Designing a nanobody against guanylate kinase

The target is a eukaryotic guanylate kinase: MPVISKYDTKDYPPLILCGPSGVGKSSLIKRMMEDFPNSFGFSVSHTTRAPRGQEVNGVEYYFVTREEMEKDIAEGKFIEHAIVHNNIYGTSFESVMKVVENKKICILDIDVQGVQQVMKSGMKAEYVLIKPPSFEELERRLRGRGTDSEESIQVRLRNCKYELEMGEKLNIPHVIVNDNFDKAYEELRRIILPIIQHQNV

The starting nanobody, numbered sequentially like the target: QVQLVESGGGLVQAGGTLKLSCAASGSTYDLNRWAWYRQAPGKQRELVASIRFGADINYADSVKGRFTISKDNAENTLYLRMNSLKPEDTAVYYCKAIRNFGYEDIQYWGQGTQVTVSS

In silico complex, binder last:
Amino acid sequence: MPVISKYDTKDYPPLILCGPSGVGKSSLIKRMMEDFPNSFGFSVSHTTRAPRGQEVNGVEYYFVTREEMEKDIAEGKFIEHAIVHNNIYGTSFESVMKVVENKKICILDIDVQGVQQVMKSGMKAEYVLIKPPSFEELERRLRGRGTDSEESIQVRLRNCKYELEMGEKLNIPHVIVNDNFDKAYEELRRIILPIIQHQNV
Amino acid sequence: QVQLVESGGGLVQAGGTLKLSCAASGSTYDLNRWAWYRQAPGKQRELVASIRFGADINYADSVKGRFTISKDNAENTLYLRMNSLKPEDTAVYYCKAIRNFGYEDIQYWGQGTQVTVSS
Repeated sequence: MPVISKYDTKDYPPLILCGPSGVGKSSLIKRMMEDFPNSFGFSVSHTTRAPRGQEVNGVEYYFVTREEMEKDIAEGKFIEHAIVHNNIYGTSFESVMKVVENKKICILDIDVQGVQQVMKSGMKAEYVLIKPPSFEELERRLRGRGTDSEESIQVRLRNCKYELEMGEKLNIPHVIVNDNFDKAYEELRRIILPIIQHQNV
Repeated sequence: QVQLVESGGGLVQAGGTLKLSCAASGSTYDLNRWAWYRQAPGKQRELVASIRFGADINYADSVKGRFTISKDNAENTLYLRMNSLKPEDTAVYYCKAIRNFGYEDIQYWGQGTQVTVSS
């Protein structure tokens, strides 16, 4: 049996959210969890970076060696992973299933490369792309934070453009344009409400 | 540029109650992961309770049923209500907040507030 076939999410499919920085994902998640405080949870990710200061294993991350993580990735234990500043980060099937075992939908806020990996894995999940109304409006939102150098802003804009282009190519089933927050949230609610209501059988 | 300031610590007798507060100021956007940690003399700092997006709550086993974490988003303040306090709860309590950028994060800590539980 493939490793993925051992991990049945049943009535608790993960909710996979992607979209560029500045699009308002955090606000949408916050509102969703306020309205449904017992329905959602988060997995603990793995990383090969060393704990910073007072970080606790199993809280911020599962801190593992590169050798351990590369082995576990090769054994198919991760639904997605990414390299960031020469460290590996990833989401394991086991970590997601701990949320499912508590009868909660696991929220995965991951980039489009991670979304692609999850889609290829065949894991049952709900996929949502959050988009700005235009790239110009996203740029305005990013610049309005007022703390970054022009060089840093250009890097972020390049990454945001990549996220949007890849998001379109992946044919993500649910696309929400966050122009009006209340309207965008009602679209998100419409996606999740049938899942939550099904669980109440 | 986030500043976290804890308050509400003090001396209390065993069985007593305290409520800790952690006020956040500065650029507080996307601070969605919050926690209370504590450190007793000669021990490593340990998680007490965490809350993510105001709803995904976890407690250390040693405090379950006695402590309650909550977050007031309007006042941008994290709380820890501590009931049935024991001498073992004596520690400096620290507030933590995390701003995430995908897998990158920036962590902010308060300076701590002393809680002393006398027998």

Every structure and binding outcome here is a computer prediction, not a measurement.

1. The starting nanobody is our first template. Its D30 hydrogen-bonds to target S26 and forms a salt bridge with target R145, while its R52 rests on target F42. Does making the mutations D30->L and R52->S improve binding? Prediction: No, binding becomes far worse. The candidate has no reliable bound position. Leucine cannot replace aspartate's polar bonds and serine lacks arginine's reach, so either loss could matter.

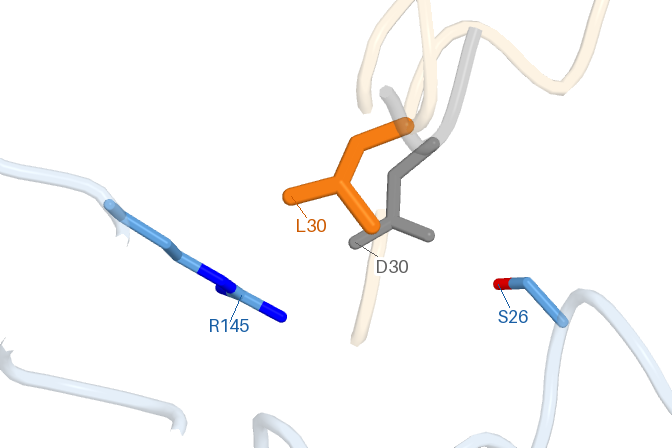
D30->L overlaid on the template's pose near target S26 and R145, with the old side chain gray, the new one orange and target residues blue. In every panel, a dashed line is a polar contact in that particular model; only those that persist from model to model count as bonds in the text.

2. Binder Y29 touches target R145, F53 lies against target S26, I29, K30, M33 and F42, D56 bonds to the backbone of target F42, and Q107 bonds to target E55. Would you expect Y29->I, F53->I, D56->P and Q107->E to destabilise the complex? Prediction: Yes, it is likely destabilised severely. No convincing arrangement emerges. Losing two aromatic rings, constraining a loop with proline and bringing two acids together are all plausible causes.

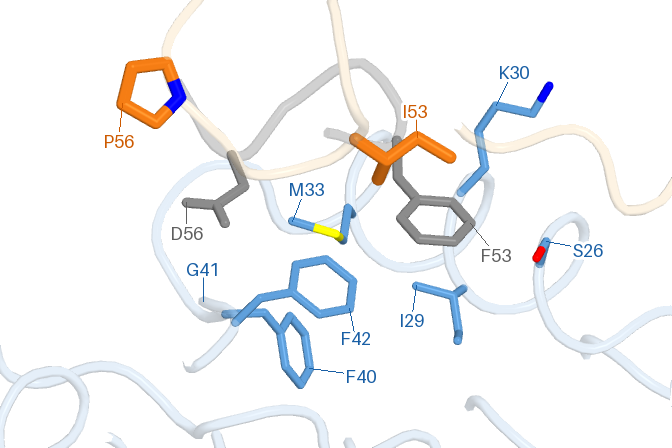
F53->I and D56->P beside target I29, M33, G41 and F42.

3. Binder R33 only grazes target V59 and E60, and binder A55 touches target M33. If we swap in R33->Y and A55->G, does the binder hold on any differently? Prediction: Yes, its hold is far weaker. The candidate cannot be placed with confidence, and such modest contacts do not explain so large a drop.

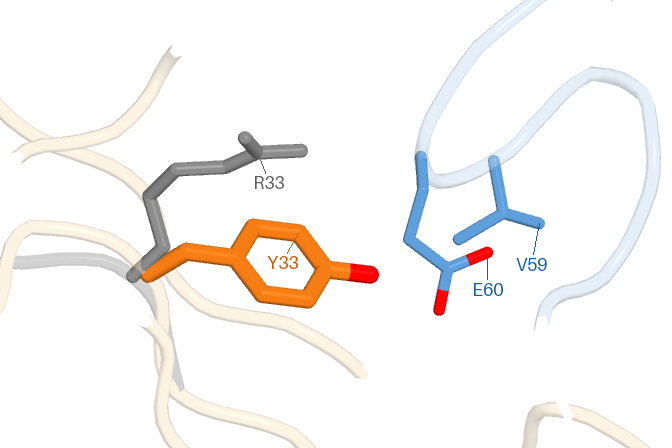
R33->Y overlaid on the template's pose near target V59 and E60.

4. In the binder's CDR3 loop, G102 has no steady partner, while E104 touches target V84 and hydrogen-bonds to target H85. Tighter or looser binding after G102->S and E104->R? Prediction: Tighter. R104 keeps only the V84 contact, and S102 brushes target V84, I110, D111 and E163. Binder F101 and Y103 gain packing against target S21 and A82 respectively, suggesting a better seated loop. This candidate becomes the template.

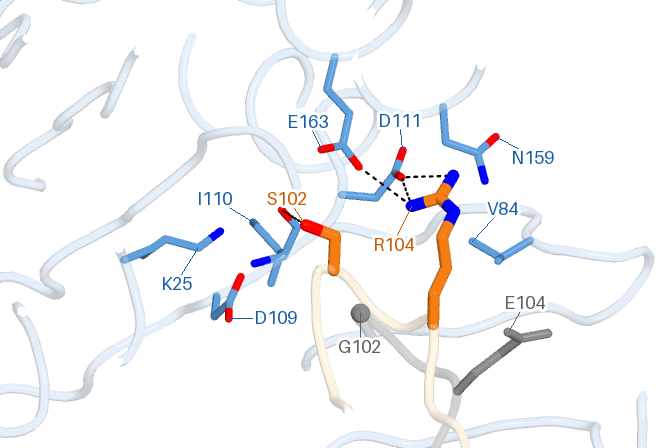
G102->S and E104->R among target V84, I110, D111 and E163.

5. Binder S27 lightly touches target R145, T147 and D148, and S102 makes the glancing contacts just described. Do S27->T and S102->T improve binding? Prediction: No, they make it much worse. Yet T27 hydrogen-bonds to target T147 and T102 packs against target I110. The contacts do not account for the result: gaining them need not improve a design.

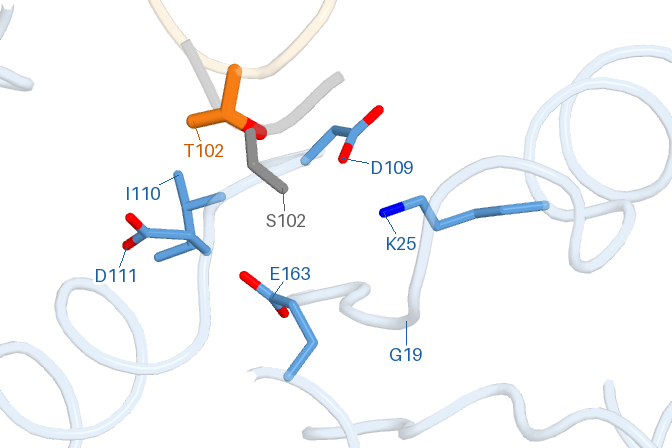
S102->T near target D109, I110 and D111.

6. Binder D56 touches target F42. Binder Y103 sits among target E80, A82, Y89 and G90, hydrogen-bonding to E80 and T91. Should D56->L and Y103->F destabilise the complex? Prediction: Yes, probably by a lot. No dependable binding mode appears. Phenylalanine keeps the ring but lacks the hydroxyl for those bonds, a likely cost, although the two mutations are not tested separately.

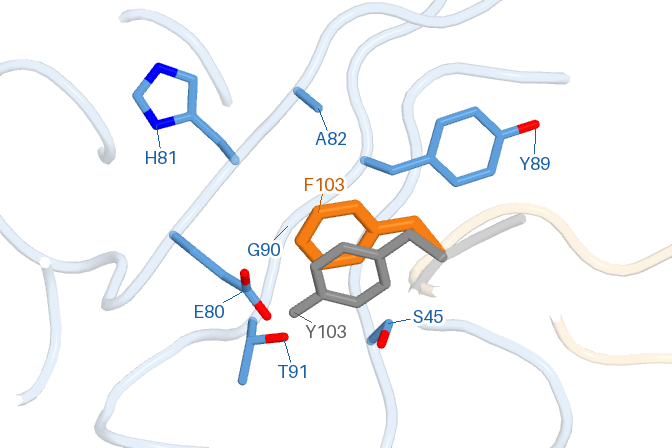
Y103->F among target E80, A82, Y89 and T91.

7. Binder R52 leans on target F42, and binder Q107 hydrogen-bonds to target E55. With R52->L and Q107->E swapped in, does the grip change? Prediction: Yes, the binder largely loses hold. Its placement becomes uncertain. Glutamate may repel target E55, and leucine may be a poor substitute for the long, polar arginine.

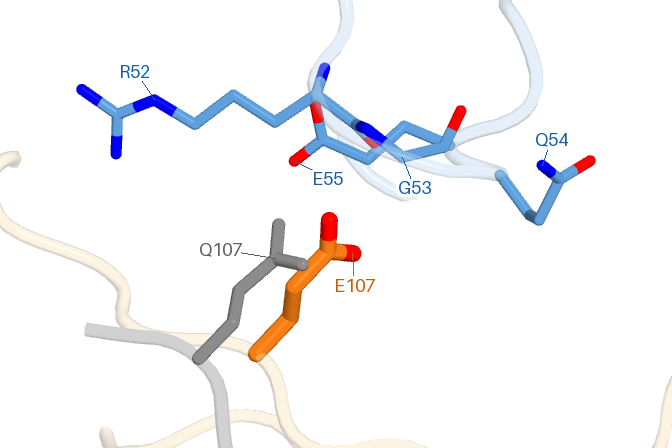
Q107->E beside target R52, Q54 and E55.

8. Binder R99 lies near the like-charged target R156, S102 skims target I110 and D111, and R104 touches target V84. Binder D105 forms salt bridges with target R49 and R52 and bonds to target Y61. Tighter or looser after R99->K, S102->T, R104->F and D105->S? Prediction: Much looser. No trustworthy complex results. Removing the acid that pairs with two arginines is a natural suspect, but S102->T also features in the poor fifth candidate.

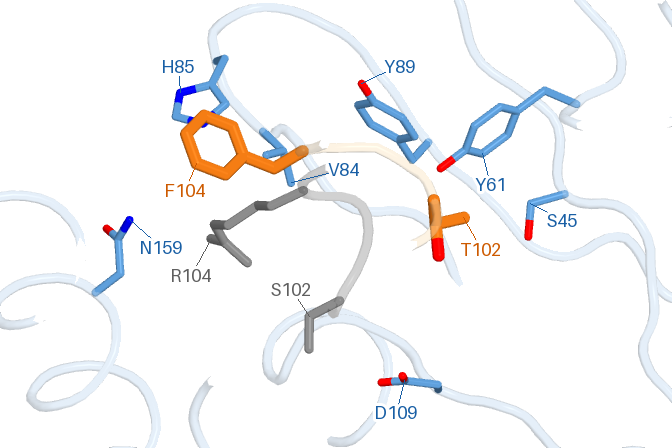
S102->T and R104->F overlaid on the template's pose near target V84, H85 and D109.

9. Binder F53 nestles against target S26, I29, K30 and F42, while D105 pairs with target R49 and R52. Do F53->Y and D105->E improve binding? Prediction: Yes. Y53 retains most of the packing and adds a hydrogen bond to target D109, and E105 keeps both salt bridges. Elsewhere, binder S102 gains a bond to target D111, while binder D30 and Y37 lose theirs to target S26 and E60. The benefit may come from adding a hydroxyl while preserving both ring and charge. Both mutations join the template.

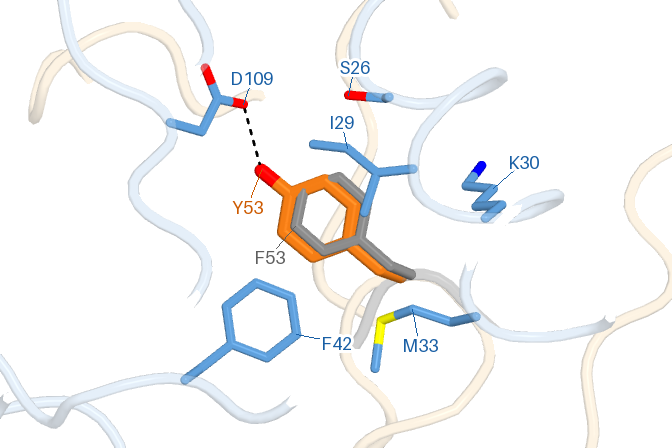
F53->Y among target S26, I29, F42 and D109.

10. Binder S50 has no steady contact, N58 and N100 just reach target V59 and Y61 respectively, and F101 touches target P20, S21 and E163. Would you expect S50->F, N58->Y, N100->R and F101->L to destabilise the complex? Prediction: No, it is likely stabilised. F50 and Y58 both cover target V59, R100 hydrogen-bonds to target Y61, and L101 still touches target S21. Burying the hydrophobic valine under two rings plausibly helps. All four mutations carry forward.

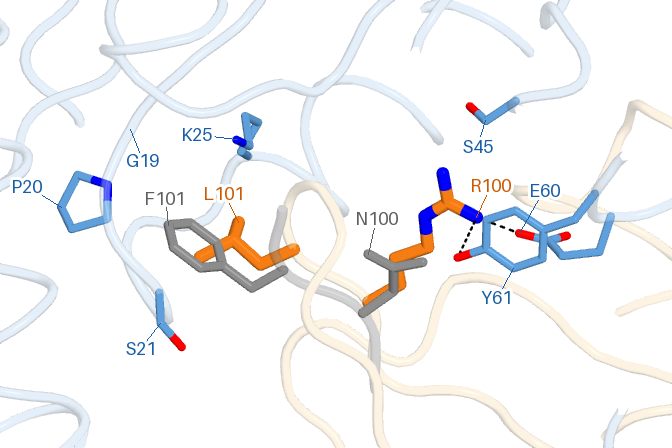
N100->R and F101->L near target P20, S21 and Y61.

11. Binder G54 and I106 lack steady partners, D56 touches target F42, and R100 bonds to target Y61. If we introduce G54->N, D56->I, R100->V and I106->E, does the binder hold on differently? Prediction: Yes, it holds on better. N54 bonds to the backbone of target K30 and touches target M33, while E106 forms a salt bridge with target R156. Binder R52 also gains a bond to the backbone of target S43. These gains seem to outweigh the contacts given up at 56 and 100. This is the new template.

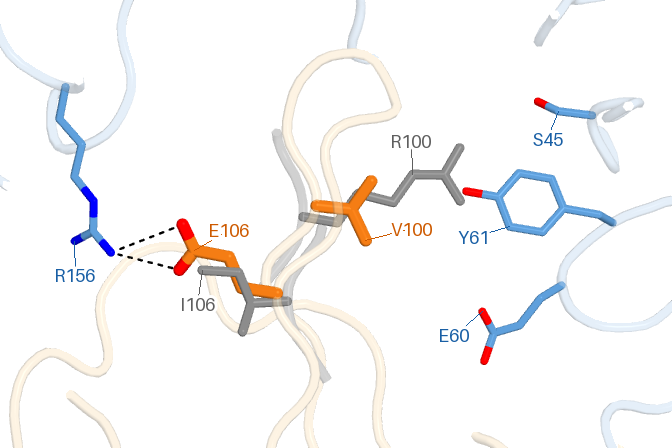
R100->V and I106->E near target Y61 and R156.

12. Binder Y53 hydrogen-bonds to target S26 and D109, and binder Y103 to target E80 and T91. Tighter or looser after Y53->F and Y103->V? Prediction: Looser. F53 preserves the packing and V103 touches target V84 and Y89, but neither makes those hydrogen bonds. Nonpolar contact alone appears insufficient at one or both sites.

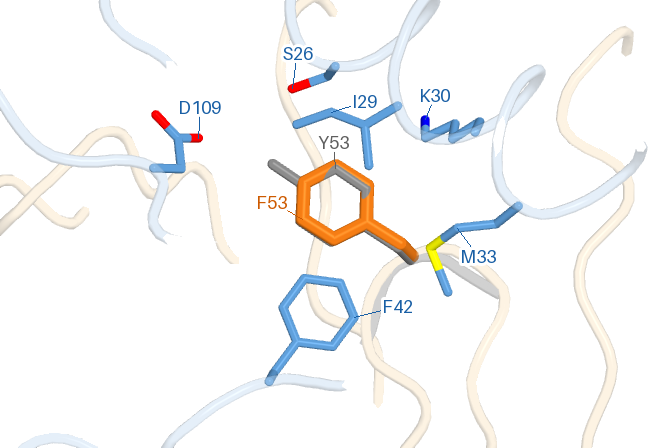
Y53->F among target S26, M33, F42 and D109.

13. Binder N32 makes faint contact with target S26 and D109, and binder S102 bonds to the backbone of target D111. Do N32->L and S102->A improve binding? Prediction: No, it gets far worse. The candidate finds no clear seat on the target. Alanine removes a bonding hydroxyl and leucine brings a greasy group into polar surroundings, so either could be responsible.

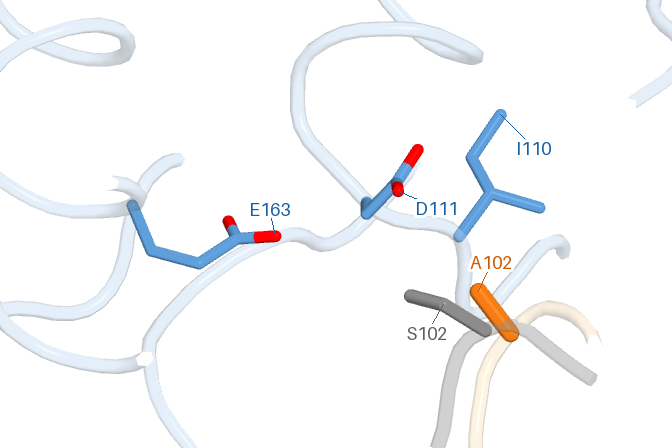
S102->A overlaid on the template's pose near target I110, D111 and E163.

14. Binder F50 covers target V59 and E60, while binder R52 touches target F42 and bonds to the backbone of target S43. Would F50->R and R52->M destabilise the complex? Prediction: Yes, most likely severely. R50 still touches V59 but forms no salt bridge with E60, and M52 keeps only F42. Binder N54 also loses its contacts with target K30 and M33, suggesting a disturbance that spreads along the CDR2 loop.

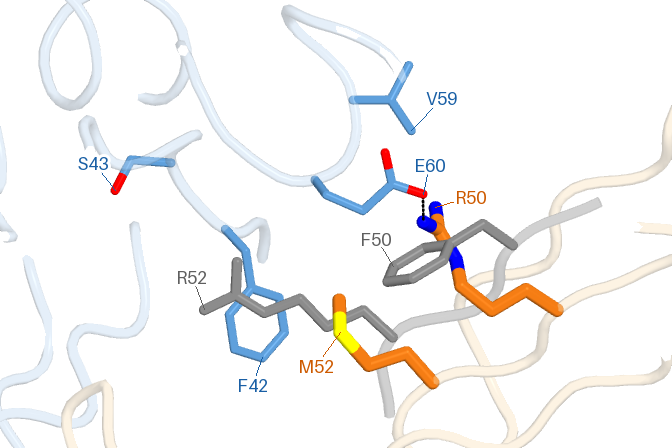
F50->R and R52->M near target F42, S43, V59 and E60.

15. The backbone of binder G26 bonds to target R145, R33 grazes target E60 and Y61, and R99 and Y108 lie near target R156. Does swapping in G26->D, R33->P, R99->Y and Y108->V change the binder's hold? Prediction: Yes, it weakens greatly. The bound arrangement is left in doubt. Replacing glycine and introducing proline may distort the loops, outweighing any relief of repulsion between binder R99 and target R156.

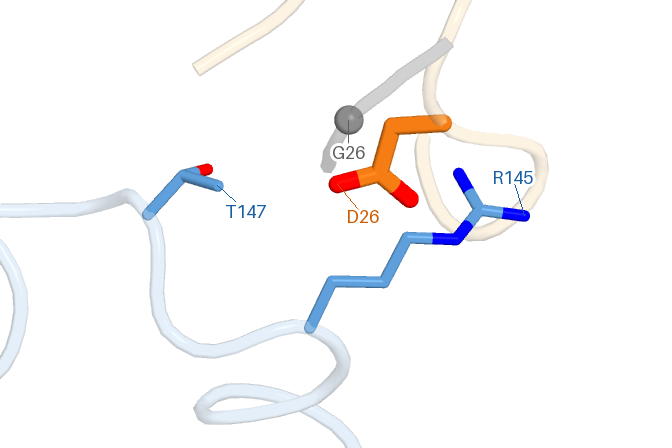
G26->D overlaid on the template's pose near target R145 and T147.

The best design is candidate 11, predicted to bind far better than the starting nanobody. It carries S50->F, F53->Y, G54->N, D56->I, N58->Y, N100->V, F101->L, G102->S, E104->R, D105->E and I106->E.

Its sequence: QVQLVESGGGLVQAGGTLKLSCAASGSTYDLNRWAWYRQAPGKQRELVAFIRYNAIIYYADSVKGRFTISKDNAENTLYLRMNSLKPEDTAVYYCKAIRVLSYREEQYWGQGTQVTVSS

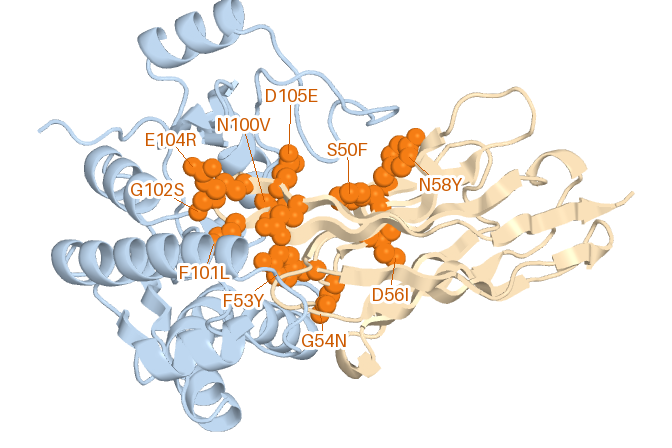
The final complex, with the target pale blue, the binder pale orange and side chains that differ from the start as orange spheres.

So what does this target want from a binder? The predictions favor tyrosines at binder positions 53 and 103, each combining ring packing with hydrogen bonds: the first to target S26 and D109, the second to target E80 and T91. They favor acids at binder 105 and 106, facing target R49, R52 and R156, and aromatic rings at binder 50 and 58, over target V59. Binder D30, R52, N54 and S102 add polar groups that bond to the target's backbone, while the side-chain contacts at binder 56 and 100 appear dispensable.

The predictions disfavor candidates that strip those hydroxyls, remove the charge at binder 30, 52 or 105, replace binder S102 with threonine or alanine, put an acid at binder 107 near target E55, or introduce proline into the binding loops. Because every candidate combines mutations, each preference for a single position remains an inference.